Scientist: The surface this antibody Fv covers is a lysine-rich helix near the N-terminus of acid stress protein IbaG, along with the loop that follows it.

The target is: MKYKKIEKLLKINICLEQVFVSGENNHINIVVIGDVFIGMNQVKRQQLVYEPLMKYFSDETIHSINIEAYSLKEWKKNKLLK

The starting binder is: VH: EVQLLESGGGLVQPGGSLRLSCAASGFTVNDYWMGWVRQAPGKGLEWVSSIRPKVTTGYYADSVKGRFTISRDNSKNTLYLQMNSLRAEDTAVYYCAKLLVDGDNLAIDYWGQGTLVTVSS VL: DIQMTQSPSSLSASVGDRVTITCRASQYTDNPVNWYQQKPGKAPKLLIYSTDNLYSGVPSRFSGSGSGTDFTLTISSLQPEDFATYYCQQLDDLRFTFGQGTKVEIK

Numbering runs sequentially along each chain, not by an antibody scheme. What holds them together?

Colleague: Target I12 is central, touched by heavy-chain W33 and L106 and light-chain L91 and L94. Heavy-chain R52 hydrogen-bonds to the backbone where the helix ends. All structures and outcomes here are computed, so experiments might show something different.

Scientist: Heavy-chain D104, in CDR-H3, forms a salt bridge with target K5 and rests against K8, while light-chain L91, in CDR-L3, touches target I12. Tell me what heavy-chain D104→P + light-chain L91→V does to affinity.

Colleague: It raises predicted affinity, and this mutant becomes the working design. The proline lies against target K5, K8, L9 and Y56, while the valine has no steady contact. Nonpolar packing, including on the lysines' carbon chains, may outweigh the lost salt bridge, though neither change is tested alone.

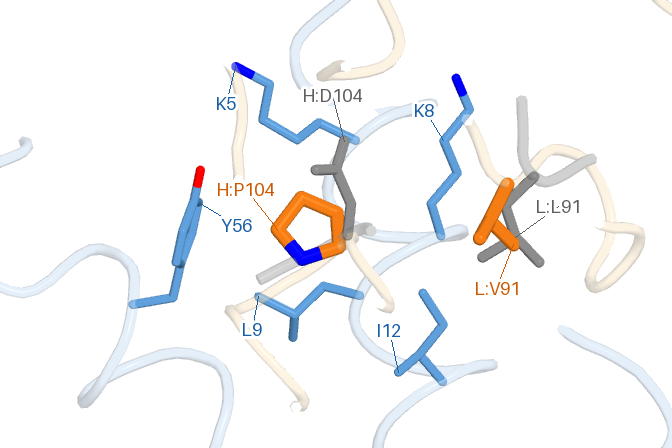
Heavy-chain D104→P + light-chain L91→V near target K5, K8, L9, I12 and Y56, with old side chains gray, new ones orange and target residues blue. The close-ups each come from a single predicted structure, whose polar contacts are dashed; the text follows the consensus of the predictions, so the two can differ.

Scientist: Heavy-chain V101 grazes target I12 and N13, and light-chain P32, in CDR-L1, has no lasting contact. Does heavy-chain V101→N + light-chain P32→D improve affinity?

Colleague: Yes, modelled affinity improves, and both changes carry forward. The asparagine hydrogen-bonds to target N13, the aspartate pairs with target K8, and light-chain D92 gains a salt bridge to target K4. Better polar matching probably compensates for heavy-chain P104 leaving target K8 and Y56.

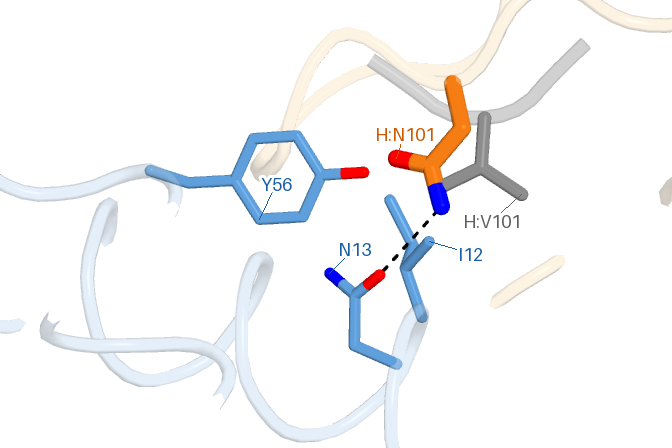
Heavy-chain V101→N beside target I12, N13 and Y56.

Scientist: Heavy-chain D102 only brushes target Y56, and light-chain D92 has that bridge to target K4. What's the likely effect of heavy-chain D102→W + light-chain D92→Y?

Colleague: A large loss in predicted binding. No reliable pose emerges, but trading acids for bulky aromatics plausibly suits this positively charged surface poorly.

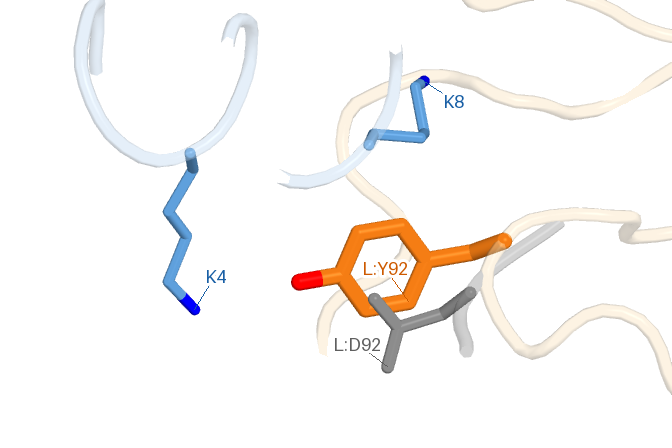
Light-chain D92→Y beside target K4 and K8.

Scientist: Heavy-chain W33, in CDR-H1, covers target I12 and hydrogen-bonds to its backbone. The backbone of heavy-chain G103 bonds to target N13. What does heavy-chain W33→Y + G103→Q do to affinity?

Colleague: It lowers predicted affinity sharply, leaving the pose uncertain. Tyrosine may not reproduce tryptophan's fit, or glutamine may strain a turn that needs glycine.

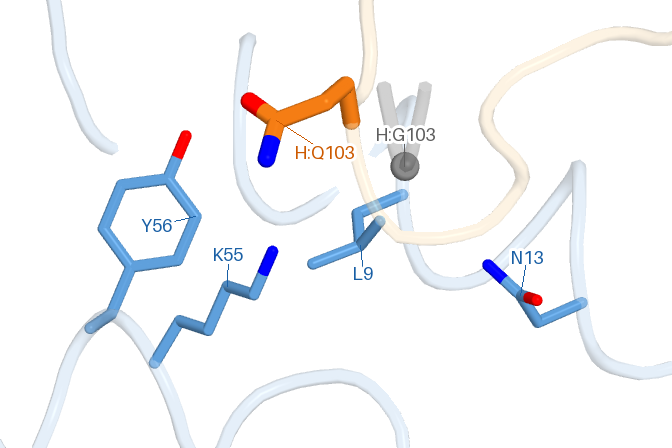
Heavy-chain G103→Q near target L9, N13, K55 and Y56.

Scientist: Heavy-chain N101 bonds to target N13, and light-chain Y28 leans on target M1. Does heavy-chain N101→T + light-chain Y28→F improve affinity?

Colleague: No, computed affinity is about steady, so the working design stays. Both contacts fade, as does light-chain D32's bridge, but heavy-chain P104 regains target K8 and Y56, and light-chain N31 bonds to target K8. These shifts may cancel out.

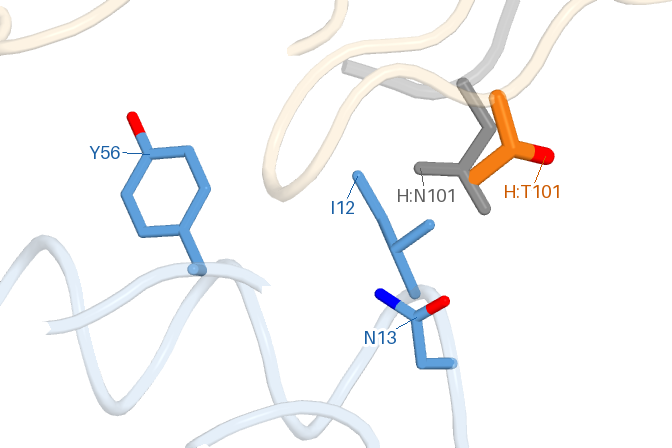
Heavy-chain N101→T beside target I12, N13 and Y56.

Scientist: Heavy-chain P104 sits against target K5 and L9, and light-chain D32 pairs with target K8. What's the likely effect of heavy-chain P104→H + light-chain D32→S?

Colleague: A loss in binding is expected. Histidine meets target Y56 and bonds to its backbone, while serine scarcely reaches K8. The new contacts apparently cannot replace the proline's packing and the charge pair.

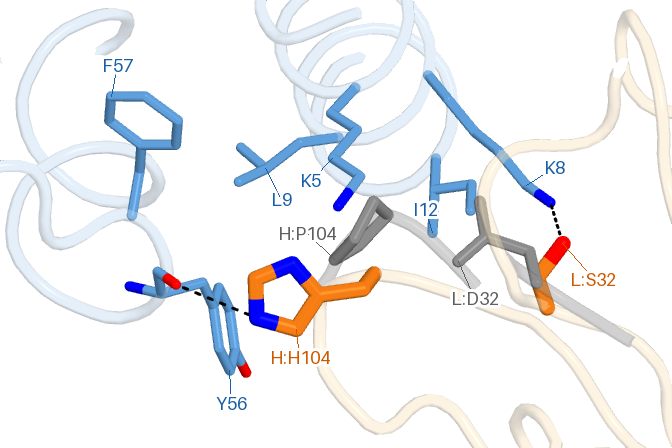
Heavy-chain P104→H + light-chain D32→S near target K5, K8, L9 and Y56.

Scientist: Heavy-chain R52, in CDR-H2, bonds to the backbone of target K11, I12 and I14 and touches C15. With the proline still on target K5 and L9, tell me what heavy-chain R52→N + P104→T does.

Colleague: It greatly lowers expected affinity, and the binder cannot be placed confidently. Asparagine is probably too short to stand in for arginine, though losing the proline may also matter.

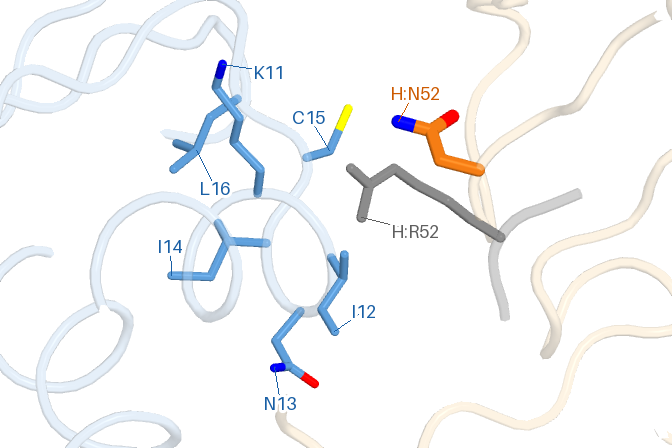
Heavy-chain R52→N beside target K11, I12, I14 and C15.

Scientist: Does heavy-chain R52→T + light-chain D32→N, replacing that backbone-binding arginine and the acid paired with target K8, improve affinity?

Colleague: No, predicted affinity drops steeply, again without a dependable pose. Arginine suits the exposed carbonyls at a helix's end, which threonine probably cannot span. The light-chain change also removes a charge, so the blame may be shared.

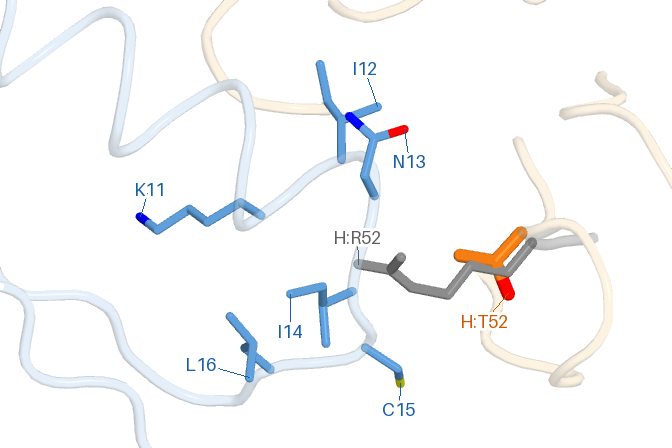
Heavy-chain R52→T, laid onto the working design's pose, near target K11, I12, I14 and C15.

Scientist: Heavy-chain N105 skims target I12, and light-chain Y28 rests on target M1. What's the likely effect of heavy-chain N105→V + light-chain Y28→D?

Colleague: Likely no real difference, and neither change is kept. Valine still skims target I12, the M1 contact disappears, and target K8 switches its salt bridge from light-chain D32 to D92. Packing against target M1 seems dispensable.

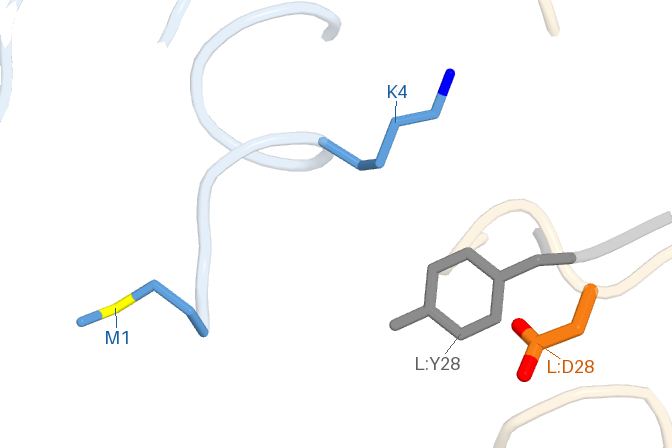
Light-chain Y28→D beside target M1 and K4.

Scientist: Heavy-chain P104 contacts target K5 and L9, while heavy-chain N105 hardly reaches target I12. Tell me what heavy-chain P104→V + N105→D does to affinity.

Colleague: It lowers modelled affinity severely. Valine keeps only target L9, and bonds elsewhere to target N13, K8 and K4 vanish. An altered CDR-H3 shape may be unsettling both chains.

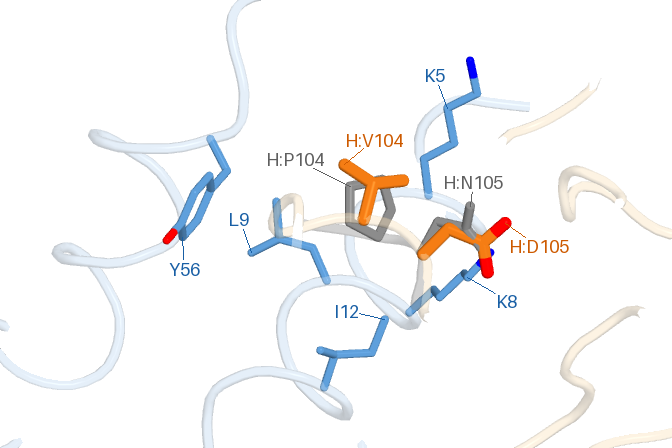
Heavy-chain P104→V + N105→D near target K5, L9 and I12.

Scientist: Heavy-chain G103 bonds through its backbone to target N13, and light-chain Y28 touches target M1. Is affinity improved by heavy-chain G103→Q + light-chain Y28→W?

Colleague: No, it is predicted to fall a long way, with no trustworthy pose. Since other replacements of light-chain Y28 are tolerated, suspicion falls on losing the glycine, although tryptophan's bulk could contribute.

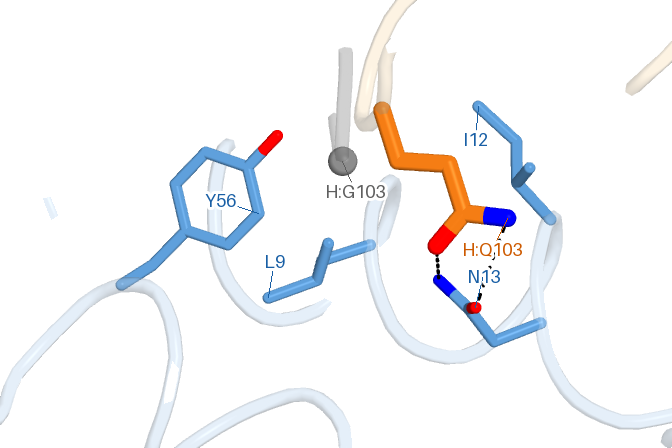
Heavy-chain G103→Q near target L9, I12, N13 and Y56.

Scientist: Take that glycine at target N13 together with the proline on target K5 and L9. What's the likely effect of heavy-chain G103→P + P104→D?

Colleague: A major loss in modelled binding. The contacts cannot be read with confidence, but proline lacks glycine's backbone NH and flexibility, so the loop may no longer fit the helix.

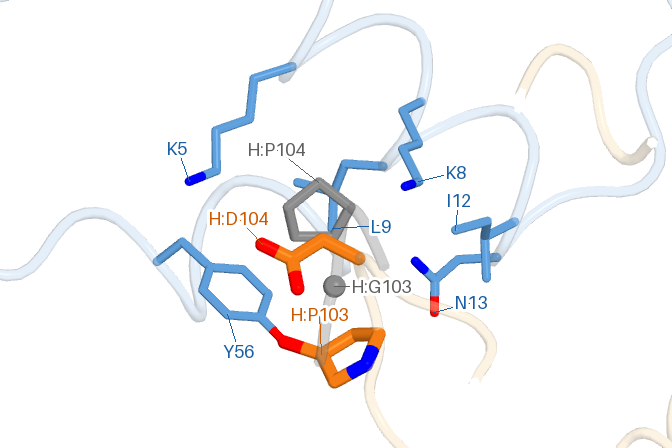
Heavy-chain G103→P + P104→D near target K5, L9 and N13.

Scientist: Light-chain V91 only grazes target K8, and light-chain D93 forms a salt bridge with target K11. Tell me what light-chain V91→E + D93→N does to affinity.

Colleague: It raises predicted affinity, and both changes enter the working design. Glutamate makes a salt bridge and a backbone hydrogen bond to target K8 and lies against I12, while asparagine holds K11 by a hydrogen bond. Heavy-chain P104 also bonds to target K8 and regains Y56. Moving the negative charge onto a longer side chain may let it both pair and pack, though the credit cannot be divided.

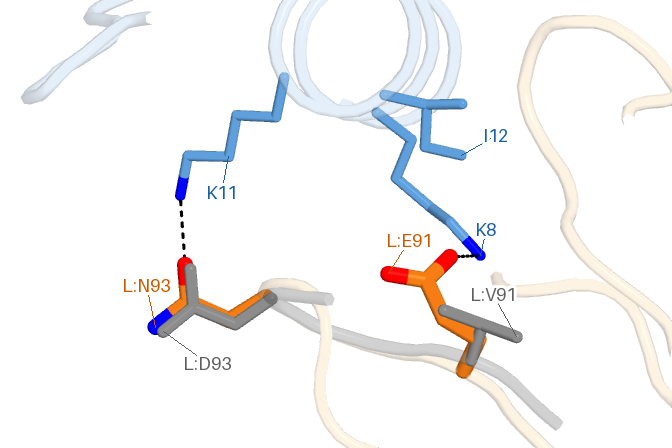
Light-chain V91→E + D93→N beside target K8, K11 and I12.

Scientist: Heavy-chain P104 now engages target K5, K8, L9 and Y56, and heavy-chain G103 still bonds to target N13. Does heavy-chain G103→E + P104→H improve affinity?

Colleague: No, computed affinity drops heavily. Glutamate keeps the backbone bond and adds a bridge to target K55, but histidine makes only glancing contacts, and heavy-chain N101 loses target N13. An extra charge pair seems a poor trade for a snug loop.

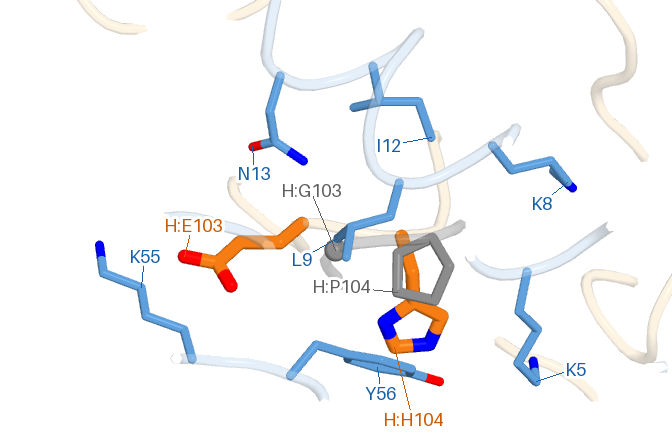
Heavy-chain G103→E + P104→H near target L9, N13, K55 and Y56.

Scientist: Light-chain D32 now pairs with target K5, and light-chain D92 with target K4. What's the likely effect of light-chain D32→S + D92→T?

Colleague: Predicted binding is much weaker. Serine merely brushes target K8, and threonine finds no stable partner. Both salt bridges go, suggesting that small neutral side chains cannot replace this pair of acids.

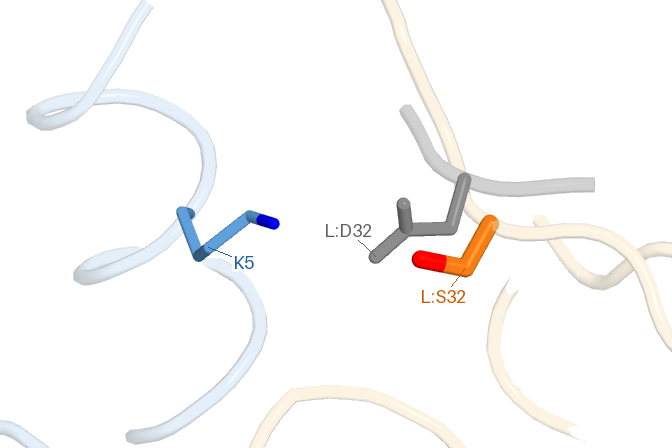
Light-chain D32→S beside target K5.

Scientist: Heavy-chain N105 lightly touches target K8 and I12, and light-chain D92 bridges to target K4. What does heavy-chain N105→D + light-chain D92→E do to affinity?

Colleague: It lowers expected affinity sharply. Glutamate preserves the bridge and aspartate remains peripheral, yet heavy-chain N101, G103 and P104 lose their hydrogen bonds to the target. The new charge may disturb CDR-H3, or the longer light-chain acid may shift the fit.

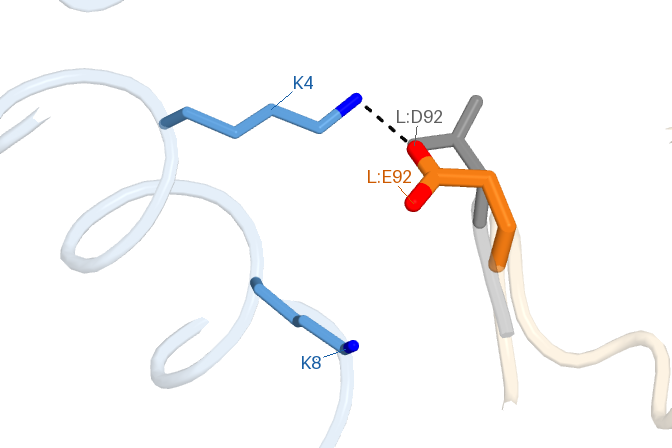
Light-chain D92→E beside target K4 and K8.

Scientist: With heavy-chain G103 bonded to target N13, and heavy-chain N105 skimming target K8 and I12, does heavy-chain G103→R + N105→D improve affinity?

Colleague: No, modelled affinity is far lower. Arginine only grazes target L9, I12 and Y56, aspartate has no steady contact, and the loop's bonds to target N13 and K8 disappear. Either change could be displacing the loop.

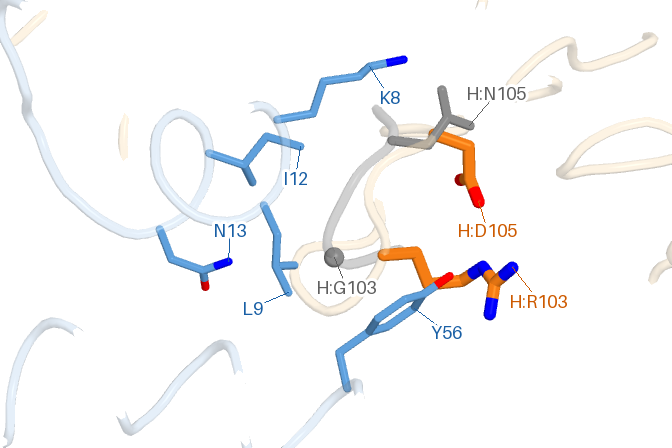
Heavy-chain G103→R + N105→D near target K8, I12, N13 and Y56.

Scientist: Heavy-chain N101 bonds to target N13, and heavy-chain P104 meets target K5, K8, L9 and Y56. What's the likely effect of heavy-chain N101→V + P104→D, which restores their starting residues?

Colleague: A large loss in binding is predicted. Valine rests on target I12, and aspartate bridges to K5 and touches K8 and L9, but light-chain D32 and D92 lose their salt bridges. The restored acid may compete with the light chain for target K5.

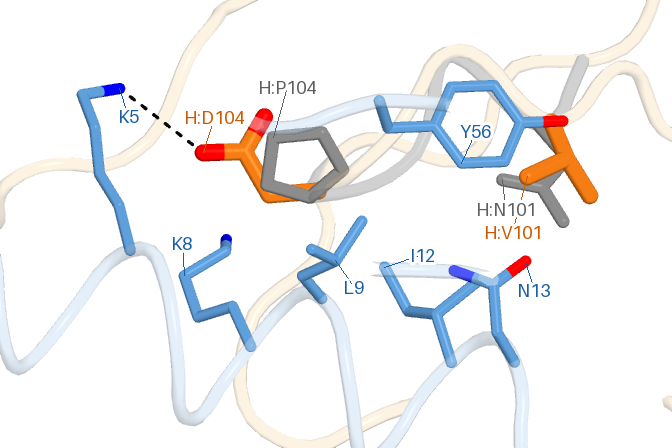
Heavy-chain N101→V + P104→D near target K5, K8, L9, I12 and N13.

Scientist: Which design comes out best overall?

Colleague: The one carrying heavy-chain V101→N + D104→P and light-chain P32→D + L91→E + D93→N, with position 91 passing through valine. It is predicted to bind far better than the start, with a confidently modelled interface.

Its sequence is: VH: EVQLLESGGGLVQPGGSLRLSCAASGFTVNDYWMGWVRQAPGKGLEWVSSIRPKVTTGYYADSVKGRFTISRDNSKNTLYLQMNSLRAEDTAVYYCAKLLNDGPNLAIDYWGQGTLVTVSS VL: DIQMTQSPSSLSASVGDRVTITCRASQYTDNDVNWYQQKPGKAPKLLIYSTDNLYSGVPSRFSGSGSGTDFTLTISSLQPEDFATYYCQQEDNLRFTFGQGTKVEIK

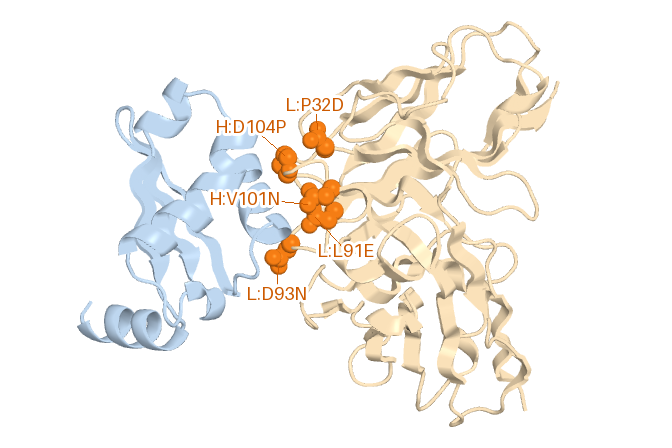
The whole final complex, target pale blue and binder pale orange, with side chains that differ from the start as orange spheres.

Scientist: What does this target want from a binder?

Colleague: The predictions favor a nonpolar surround for target I12, supplied by heavy-chain W33 and L106 and light-chain L94, and a long hydrogen-bond donor, heavy-chain R52, at the helix's end. In CDR-H3 they favor glycine at 103, bonding to target N13, followed by proline against target K5, L9 and Y56. Heavy-chain N101 also bonds to target N13, though threonine appears tolerated there.

For the lysines, they favor light-chain acids: D92 for target K4, D32 for target K5 and E91 for target K8. Neutral light-chain N93 seems enough for target K11, and light-chain position 28 looks relatively permissive.

They disfavor shortening the arginine, replacing the glycine or proline, and stripping those acids. Negative charge is not welcome everywhere, since every mutant with heavy-chain N105→D fares much worse. Because the changes all come in pairs, these single-position preferences remain inferences.